# Shaping a minibinder against a putative DNA-binding transcriptional regulator

The target was a putative DNA-binding transcriptional regulator, possibly represented here by a single domain. Its binding site was largely helical, with adjoining strands and loops, and it mixed polar, positively charged and nonpolar side chains.

Target sequence: MVSKKLIANAEAAASFLTLMGNEKRLLIMIYLADGEMSVGAIAEKVLLSQSALSQHLAKLRALDLVETRRDRQMIYYSCKSDAVRELLSTLDGILGEGELSQMAYRPRRSGT

Starting minibinder, 91 residues: MIEELIEIFKEFKEEIGDRNLEISNIAASFVRALLGEEEDEFTLGDNDDELSLEGMILAVYDGMPLVDDEEELAIIQKYYNKLRAVYEANQ

Backbone model:
């Protein structure tokens, strides 16, 4: 049984899950949860062009999931969201030893 | 339309210059993608993993709150407006 507040927030929850349901955006947030990174550094880690990455970062920032810090000519991104950190921890658990662990042991995808 | 977008991002890269290396590099990356020199392909659709005109507009718009210098903001606004004009012409 879920609270009345979660039922009222179902649209927002679906938007969050839809945003996080992209492999590249998940990878971006995994790296950013560990520390801040410049756009160029993120692009190298997740194997995206900076143009493609900038579109993903803009979508993440639109939901307030990342924050930025300007240092002279550089812009650094970091994870702002405790919700994302909790989601990543949950996924790590359920794919590692939990109910969905069989998906982790049979990866047919070439991604990270 | 693609040739027009290429010129917009070439001009953007040149005008922003070393005032903001991150924005300059992103603009250069859009030029390479539109020329087919990147693995990303430009599409007109709403593909979550492909470059799109709406995505380009969103990315440029997202640059405005990242800067506090009036000259940088004016440059970003100028090129945002140019991208919006292309978008409206293709509705």
């Amino acid at each position: 049984m879920v609270s009345k507040k979660l039922i009222a927030n179902a649209e927002a929850a679906a938007s969050f899950l839809t945003l996080m349901g992209n492999e590249k955006r998940l990878l971006i947030m995994i790296y950013l949860a560990d520390g801040e990174m410049s756009v160029g550094a993120i692009a190298e880690k997740v194997l995206l062009s900076q143009s493609a990455l900038s579109q993903h970062l803009a979508k993440l920032r639109a939901l307030d999931l990342v924050e930025t810090r300007r240092d002279r000519q550089m812009i650094y991104y970091s994870c702002k969201s405790d919700a994302v950190r909790e989601l990543l921890s949950t996924l790590d658990g359920i794919l590692g030893e939990g109910e969905l662990s069989q998906m982790a042991y049979r990866p047919r995808r070439s991604g990270t | 339309m693609i040739e027009e977008l290429i010129e917009i991002f070439k001009e953007f890269k040149e005008e922003i210059g070393d005032r903001n290396l991150e924005i300059s590099n992103i603009a250069a990356s859009f030029v390479r993608a539109l020329l087919g020199e990147e693995e990303d392909e430009f599409t007109l659709g709403d593909n979550d993993d492909e470059l799109s005109l709406e995505g380009m507009i969103l990315a440029v718009y997202d640059g405005m709150p990242l800067v506090d210098d009036e000259e940088e903001l004016a440059i970003i606004q100028k090129y945002y407006n140019k991208l919006r004009a292309v978008y409206e012409a293709n509705q």

All structures were predicted, and every outcome was computed from the modelled interface rather than measured. Each variant was built on the working design, meaning the best design up to that point, and was compared with it.

## 1. p.Leu21Phe

The substitution p.Leu21Phe, in the binder's second helix, left predicted affinity about the same. Binder Leu21 rested against target Gln73, and their backbones shared a hydrogen bond. Phenylalanine kept both interactions and also reached target Met74. A bond between backbones does not require a particular side chain, which may explain the tolerance. Leucine was retained.

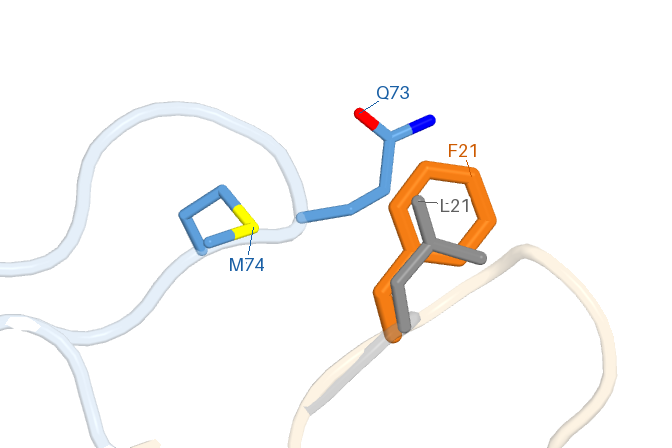
The p.Leu21Phe substitution, with the old side chain in gray, the new one in orange, and target Gln73 and Met74 in blue. Throughout, dashed lines are the polar contacts of just the one model drawn; only those that persist from model to model count as bonds in the text.

## 2. p.Ile26Thr

Predicted affinity was essentially unchanged by p.Ile26Thr, farther along helix 2. Isoleucine lay against target Val39 and Ser54, whereas the smaller, more polar threonine only grazed target Gln50, Ser51 and Ser54. Elsewhere, binder Asp62 gained hydrogen bonds to target Arg61 and Tyr77, possibly offsetting the lost packing. The working design kept isoleucine.

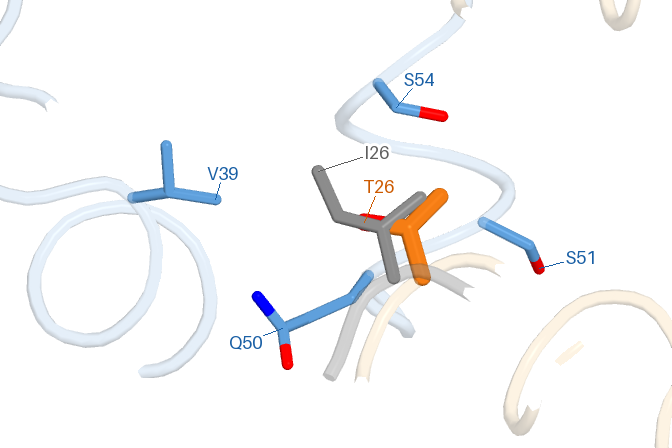
The p.Ile26Thr substitution beside target Val39, Gln50, Ser51 and Ser54.

## 3. p.Glu22Lys

With p.Glu22Lys in helix 2, predicted affinity was much lower. Binder Glu22 had fitted against target Val39, Met74 and Ile75, but the lysine variant could not be placed reliably on the target. Reversing the charge may have been unfavorable near a site rich in arginine and lysine, although the loss of glutamate's particular fit could also have mattered. The variant was discarded.

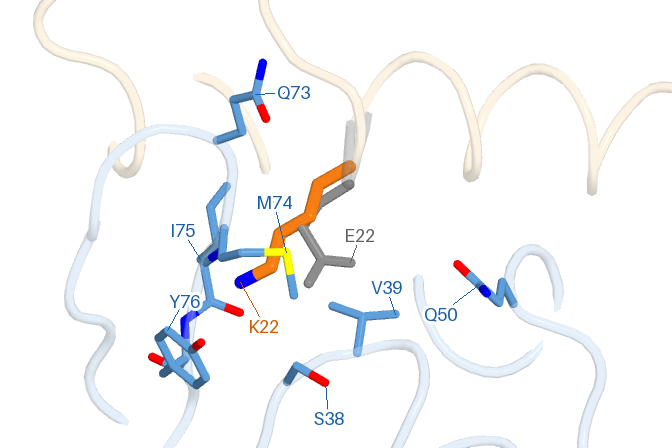
The p.Glu22Lys variant overlaid on the earlier design's pose, near target residues including Val39, Met74 and Ile75.

## 4. p.Ser29Thr

The helix 2 substitution p.Ser29Thr was predicted to diminish binding. Binder Ser29 sat against target Gln50 and Ser51, hydrogen bonding to the backbone of both and making a further bond to Ser51. The threonine variant gave no trustworthy arrangement of the complex. Threonine keeps the hydroxyl but adds a methyl group, so the result suggested that space here was tight. Serine stayed.

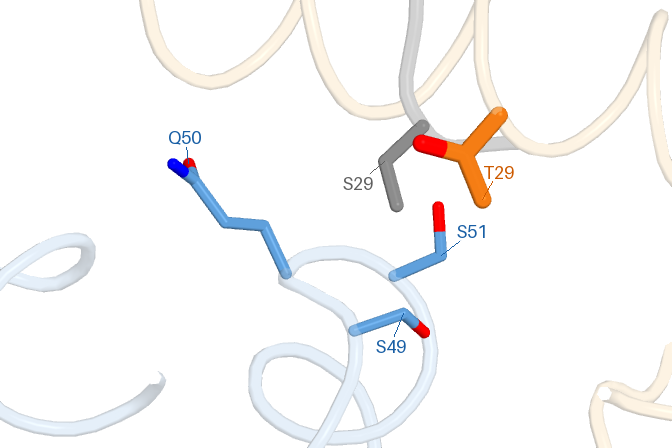
The p.Ser29Thr substitution with target Ser49, Gln50 and Ser51.

## 5. p.Asn20Ile

Predicted affinity was higher with p.Asn20Ile, in the loop before helix 2. Asparagine had made only glancing contact with target Arg70, Gln73 and Ile75. Isoleucine settled against Arg70 and Ile75 on the target's strands, and binder Asp62 gained a hydrogen bond to target Tyr77. A branched hydrocarbon probably suited this surface because both isoleucine and the stem of arginine offer nonpolar contact. The substitution entered the working design.

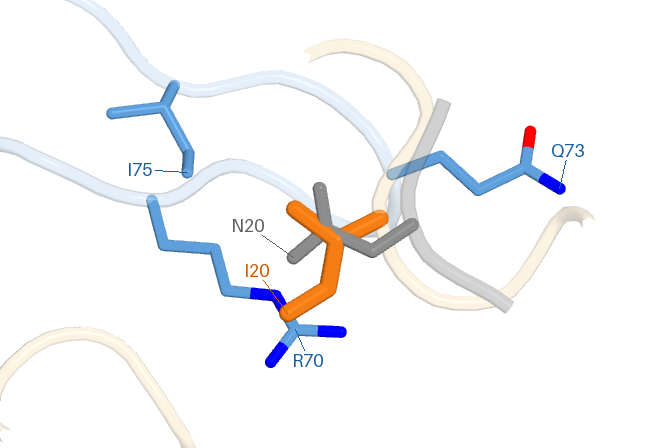
The p.Asn20Ile substitution alongside target Arg70, Gln73 and Ile75.

## 6. p.Asp62Asn

In helix 3, p.Asp62Asn was predicted to boost binding. Aspartate had formed a salt bridge and a backbone hydrogen bond with target Arg61. Asparagine, similar in shape but neutral, gave these up while still touching target Ala58 and Arg61 and hydrogen bonding to target Tyr77. Binder Leu51 also regained contact with target Gln55.

These contacts did not clearly explain the gain. One possibility is that the salt bridge had not repaid the cost of stripping water from a charged group. Asparagine was carried forward.

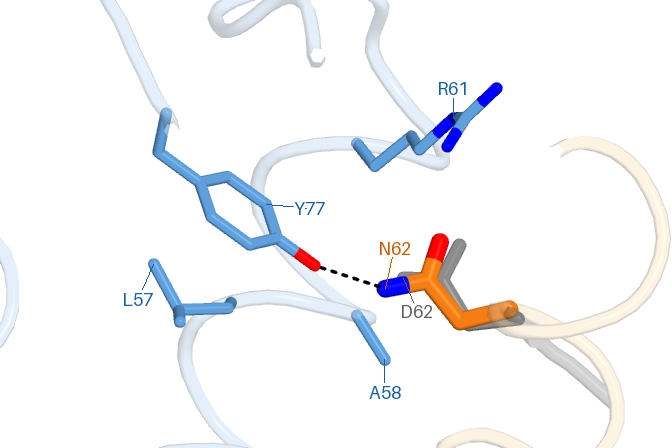
The p.Asp62Asn substitution among target Leu57, Ala58, Arg61 and Tyr77.

## 7. p.Ser29His/p.Leu58Gln/p.Ala59Met/p.Glu72Gln

The combination p.Ser29His/p.Leu58Gln/p.Ala59Met/p.Glu72Gln lowered predicted affinity sharply. Beforehand, binder Ser29 had hydrogen bonded to target Ser51. In helix 3, binder Leu58 had lain against target Ala58 and Lys59, and binder Ala59 against target Ser54. In helix 4, binder Glu72 had formed a salt bridge with target Arg70.

The new complex was too uncertain to interpret. Enlarging small residues, making a nonpolar contact polar and removing a charge could each have contributed, and this variant could not separate them. None of the substitutions was kept.

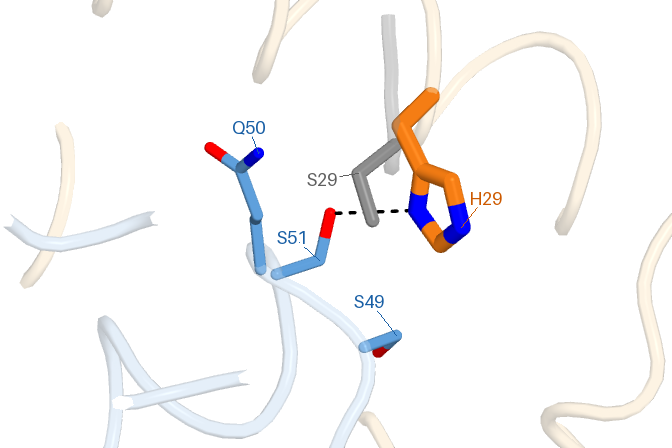
The p.Ser29His substitution from this combination, with target Ser49, Gln50 and Ser51.

## 8. p.Gly63Phe

Introducing p.Gly63Phe into helix 3 made little difference to predicted affinity. Glycine had no consistent contact with the target, while phenylalanine reached target Ile75. The pairing was chemically reasonable, but added nonpolar contact does not always bring a predicted benefit. The working design was unchanged.

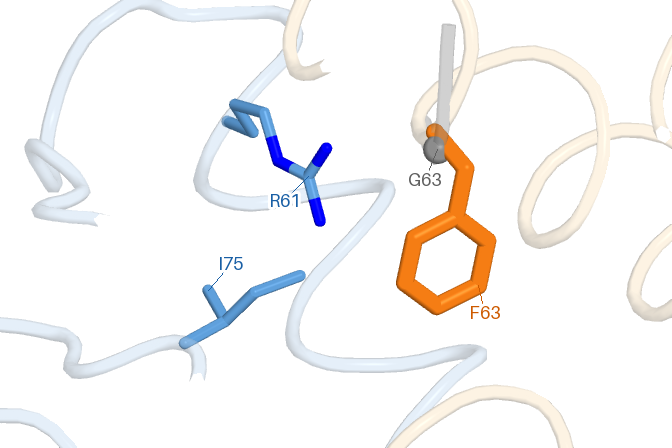
The p.Gly63Phe substitution near target Arg61 and Ile75.

## 9. p.Ser52Thr

The variant p.Ser52Thr, in the loop between helices 2 and 3, had higher predicted affinity. Serine and threonine both hydrogen bonded to target Gln55 through their backbone, and neighboring binder Leu51 lost its contact with that glutamine. The contacts therefore did not account for the gain, though threonine's branching may have steadied the loop. Threonine joined the working design.

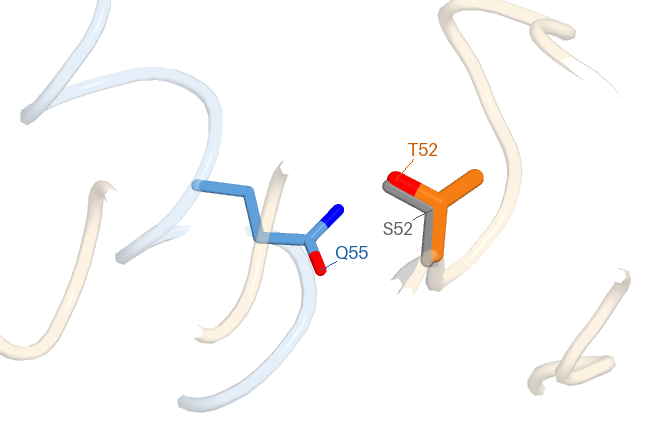
The p.Ser52Thr substitution next to target Gln55.

## 10. p.Glu22Phe

Back in helix 2, p.Glu22Phe was predicted to diminish binding greatly. Phenylalanine preserved glutamate's contacts with target Val39 and Ile75 but not with Met74, and the backbone of binder Asp18 lost its hydrogen bond to target Gln73. Despite its nonpolar neighbors, this position had now accepted neither an aromatic ring nor lysine, suggesting a need for glutamate's shape, its charge or both. Glutamate remained.

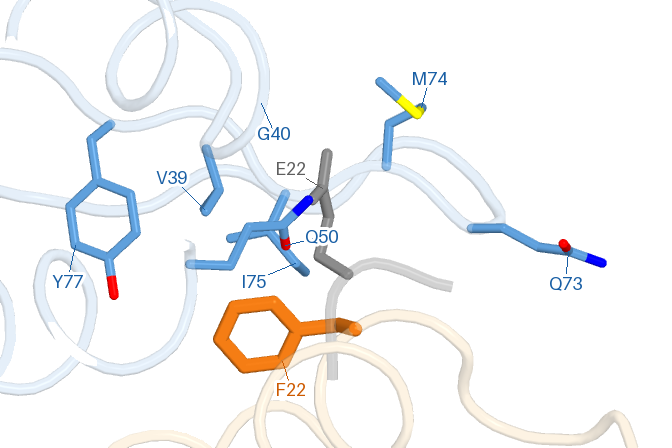
The p.Glu22Phe substitution amid target residues including Val39, Gln73, Met74, Ile75 and Tyr77.

## 11. p.Ser29Met

Predicted affinity fell steeply with p.Ser29Met in helix 2. Methionine still touched target Ser51, but it lost serine's hydrogen bonds to that residue and the contact with target Gln50. A long side chain without a hydroxyl seemed poorly suited to such a close polar approach, and it was not adopted.

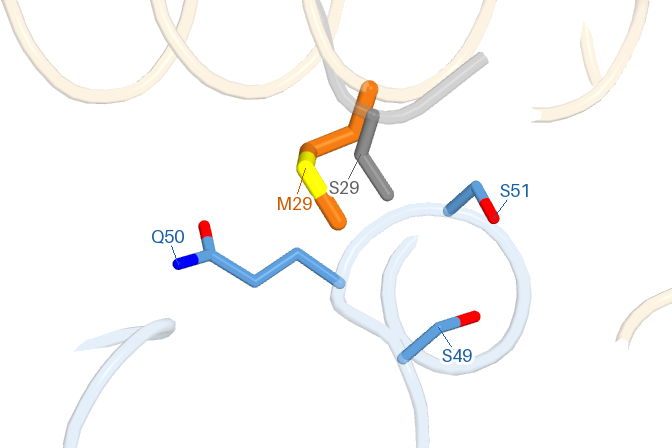
The p.Ser29Met substitution facing target Ser49, Gln50 and Ser51.

## 12. p.Phe30Tyr/p.Thr43Val/p.Asn62Met/p.Gly63Phe

Together, p.Phe30Tyr/p.Thr43Val/p.Asn62Met/p.Gly63Phe were predicted to boost binding. In helix 2, binder Tyr30 kept phenylalanine's packing against target Ser51 and Gln55 and added hydrogen bonds to target Ser54 and Gln55. In helix 3, binder Met62 stayed against target Ala58 and Arg61 but lost asparagine's hydrogen bonds to target Arg61 and Tyr77. Binder positions 43, in a loop, and 63, in helix 3, had no persistent target contact before or after.

Some contacts elsewhere disappeared, including that of binder Pro65 with target Arg61. The tyrosine hydroxyl offered a plausible reason for the net gain, but no substitution could be credited individually. All four passed into the working design.

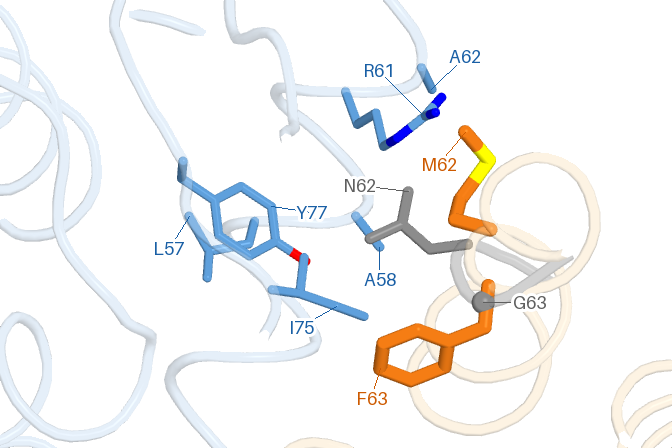
The p.Asn62Met and p.Gly63Phe substitutions with target residues including Ala58, Arg61, Ile75 and Tyr77.

## 13. p.Leu51Asn

The loop substitution p.Leu51Asn gave far lower predicted affinity. Binder Leu51 had covered target Ser51 and Ala52, and with asparagine there was no dependable model of the complex. The small side chains on this target helix probably left a surface that leucine could fit more favorably than a polar amide could. Leucine was kept.

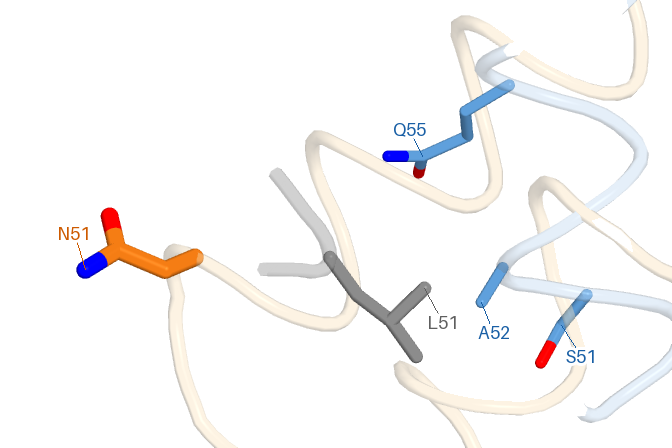
The p.Leu51Asn variant superimposed on the earlier design's pose, with target Ser51, Ala52 and Gln55.

## 14. p.Leu51Pro

At the same position, p.Leu51Pro was predicted to diminish binding severely. The binder's placement was uncertain, so it was unclear what became of the contacts with target Ser51 and Ala52. Proline is largely nonpolar, but it lacks leucine's reach and constrains the backbone. Taken with asparagine, it suggested that leucine's shape mattered along with its hydrophobicity. The variant was set aside.

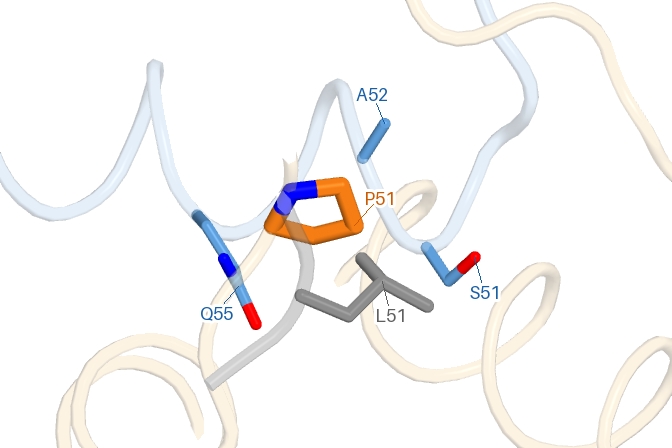
The p.Leu51Pro variant placed on the earlier design's pose, beside target Ser51, Ala52 and Gln55.

## 15. p.Ser29His

On its own, p.Ser29His made predicted affinity much lower. Serine had hydrogen bonded to the backbone of target Gln50 and Ser51, whereas the histidine variant yielded no reliable binding geometry. Histidine can form hydrogen bonds, so its bulk was the likelier problem, consistent with threonine and methionine here. This substitution might have sufficed to cause the drop in variant 7, though that did not clear its companions. The working design retained serine.

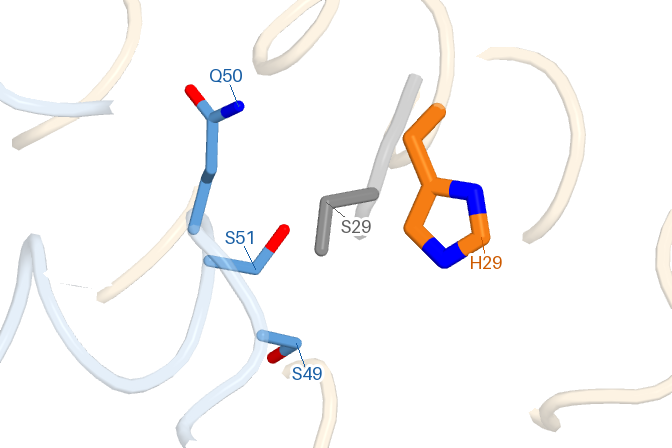
The p.Ser29His substitution beside target Ser49, Gln50 and Ser51.

## 16. p.Asp18Gln/p.Leu21Phe/p.Ile26Leu/p.Asp49Gly

A large fall in predicted affinity followed p.Asp18Gln/p.Leu21Phe/p.Ile26Leu/p.Asp49Gly. In the binder's loops, Gln18 lost the backbone hydrogen bond to target Gln73, while Gly49 lost aspartate's bond to target Asn22 and merely brushed target His56. In helix 2, binder Phe21 preserved leucine's contacts, but binder Leu26 left target Val39 and Gln50 and touched only Ser54.

Binder Glu22 also lost contact with target Ile75, as did binder Ser29 with target Gln50, hinting that helix 2 sat differently. Since p.Leu21Phe alone had been neutral in an earlier design, the other substitutions were likelier causes, but their effects could not be separated. The whole set was dropped.

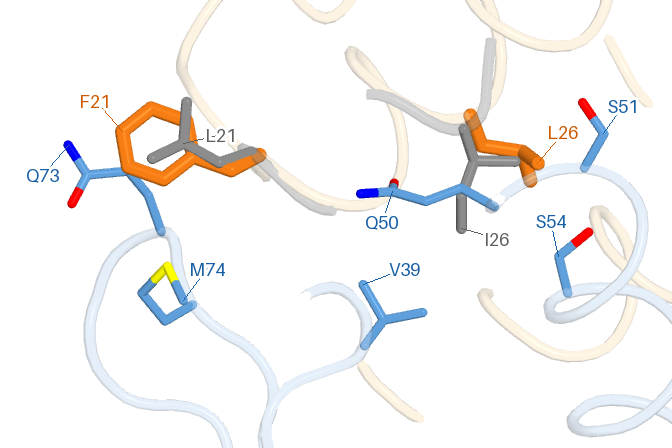
The p.Ile26Leu and p.Leu21Phe substitutions with target Val39, Gln50, Ser51, Ser54, Gln73 and Met74.

## 17. p.Asp18His

Predicted affinity held steady with p.Asp18His, in the loop before helix 2. Histidine maintained the backbone hydrogen bond to target Gln73, so aspartate's charge appeared dispensable. Binder Ile26 lost contact with target Gln50, and binder Tyr30 its hydrogen bond to target Gln55, without evident cost. Aspartate stayed in the working design.

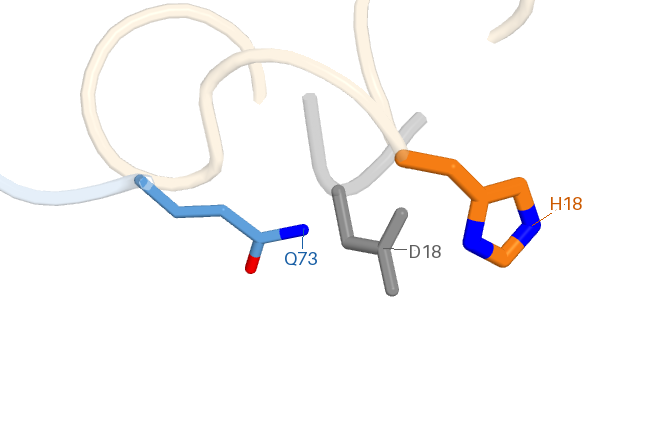
The p.Asp18His substitution near target Gln73.

## 18. p.Arg19His

In the same loop, p.Arg19His had no appreciable effect on predicted binding. Both residues hydrogen bonded to target Arg70 through their backbone, which probably explained the tolerance. Nearby contacts were reshuffled: target Met74, for example, met binder Glu22 instead of binder Leu21, and binder Ile23 reached target Ile75. The substitution was not carried forward.

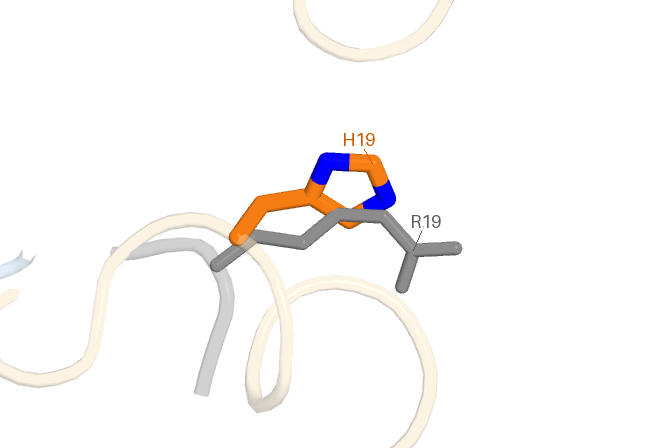
The p.Arg19His substitution, with no target residue close enough to be drawn.

## The resulting design and what the target favored

The best design overall was variant 12, whose predicted affinity was far higher than the starting design's and whose interface was modelled with confidence. Relative to the start, it carried p.Asn20Ile/p.Phe30Tyr/p.Thr43Val/p.Ser52Thr/p.Asp62Met/p.Gly63Phe.

Final sequence: MIEELIEIFKEFKEEIGDRILEISNIAASYVRALLGEEEDEFVLGDNDDELTLEGMILAVYMFMPLVDDEEELAIIQKYYNKLRAVYEANQ

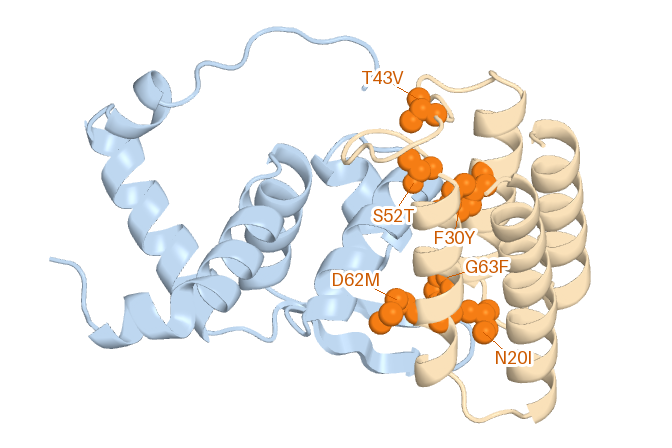
The whole final complex, with the target in pale blue, the binder in pale orange, and side chains that differ from the start as orange spheres.

The predictions most clearly favored keeping binder Ser29, Glu22 and Leu51. Position 29 called for a small hydroxyl side chain against the backbone of target Gln50 and Ser51. Position 22 preferred glutamate, which in the final model lay against target Val39 and Ile75 and hydrogen bonded to target Tyr77. Position 51 suited a hydrophobic side chain with leucine's reach over target Ser51 and Ala52.

Predicted gains came from a branched nonpolar residue at binder position 20, threonine at 52, and neutral asparagine over aspartate at 62. Binder Tyr30 and Met62 were supported only as part of a group. Binder positions 18, 19 and 21 accepted single substitutions that preserved their backbone hydrogen bonds. Acidic binder residues also complemented the site, with Asp48 meeting target Arg25 and Lys59, Asp49 meeting target Asn22, and Glu72 meeting target Arg70, although none was tested alone.

The models argued against enlarging binder Ser29, placing lysine or phenylalanine at position 22, and putting asparagine or proline at position 51. Overall, they favored a binder that preserved its close polar fit to the target's helical surface while adding nonpolar contact from position 20 to the adjoining strands.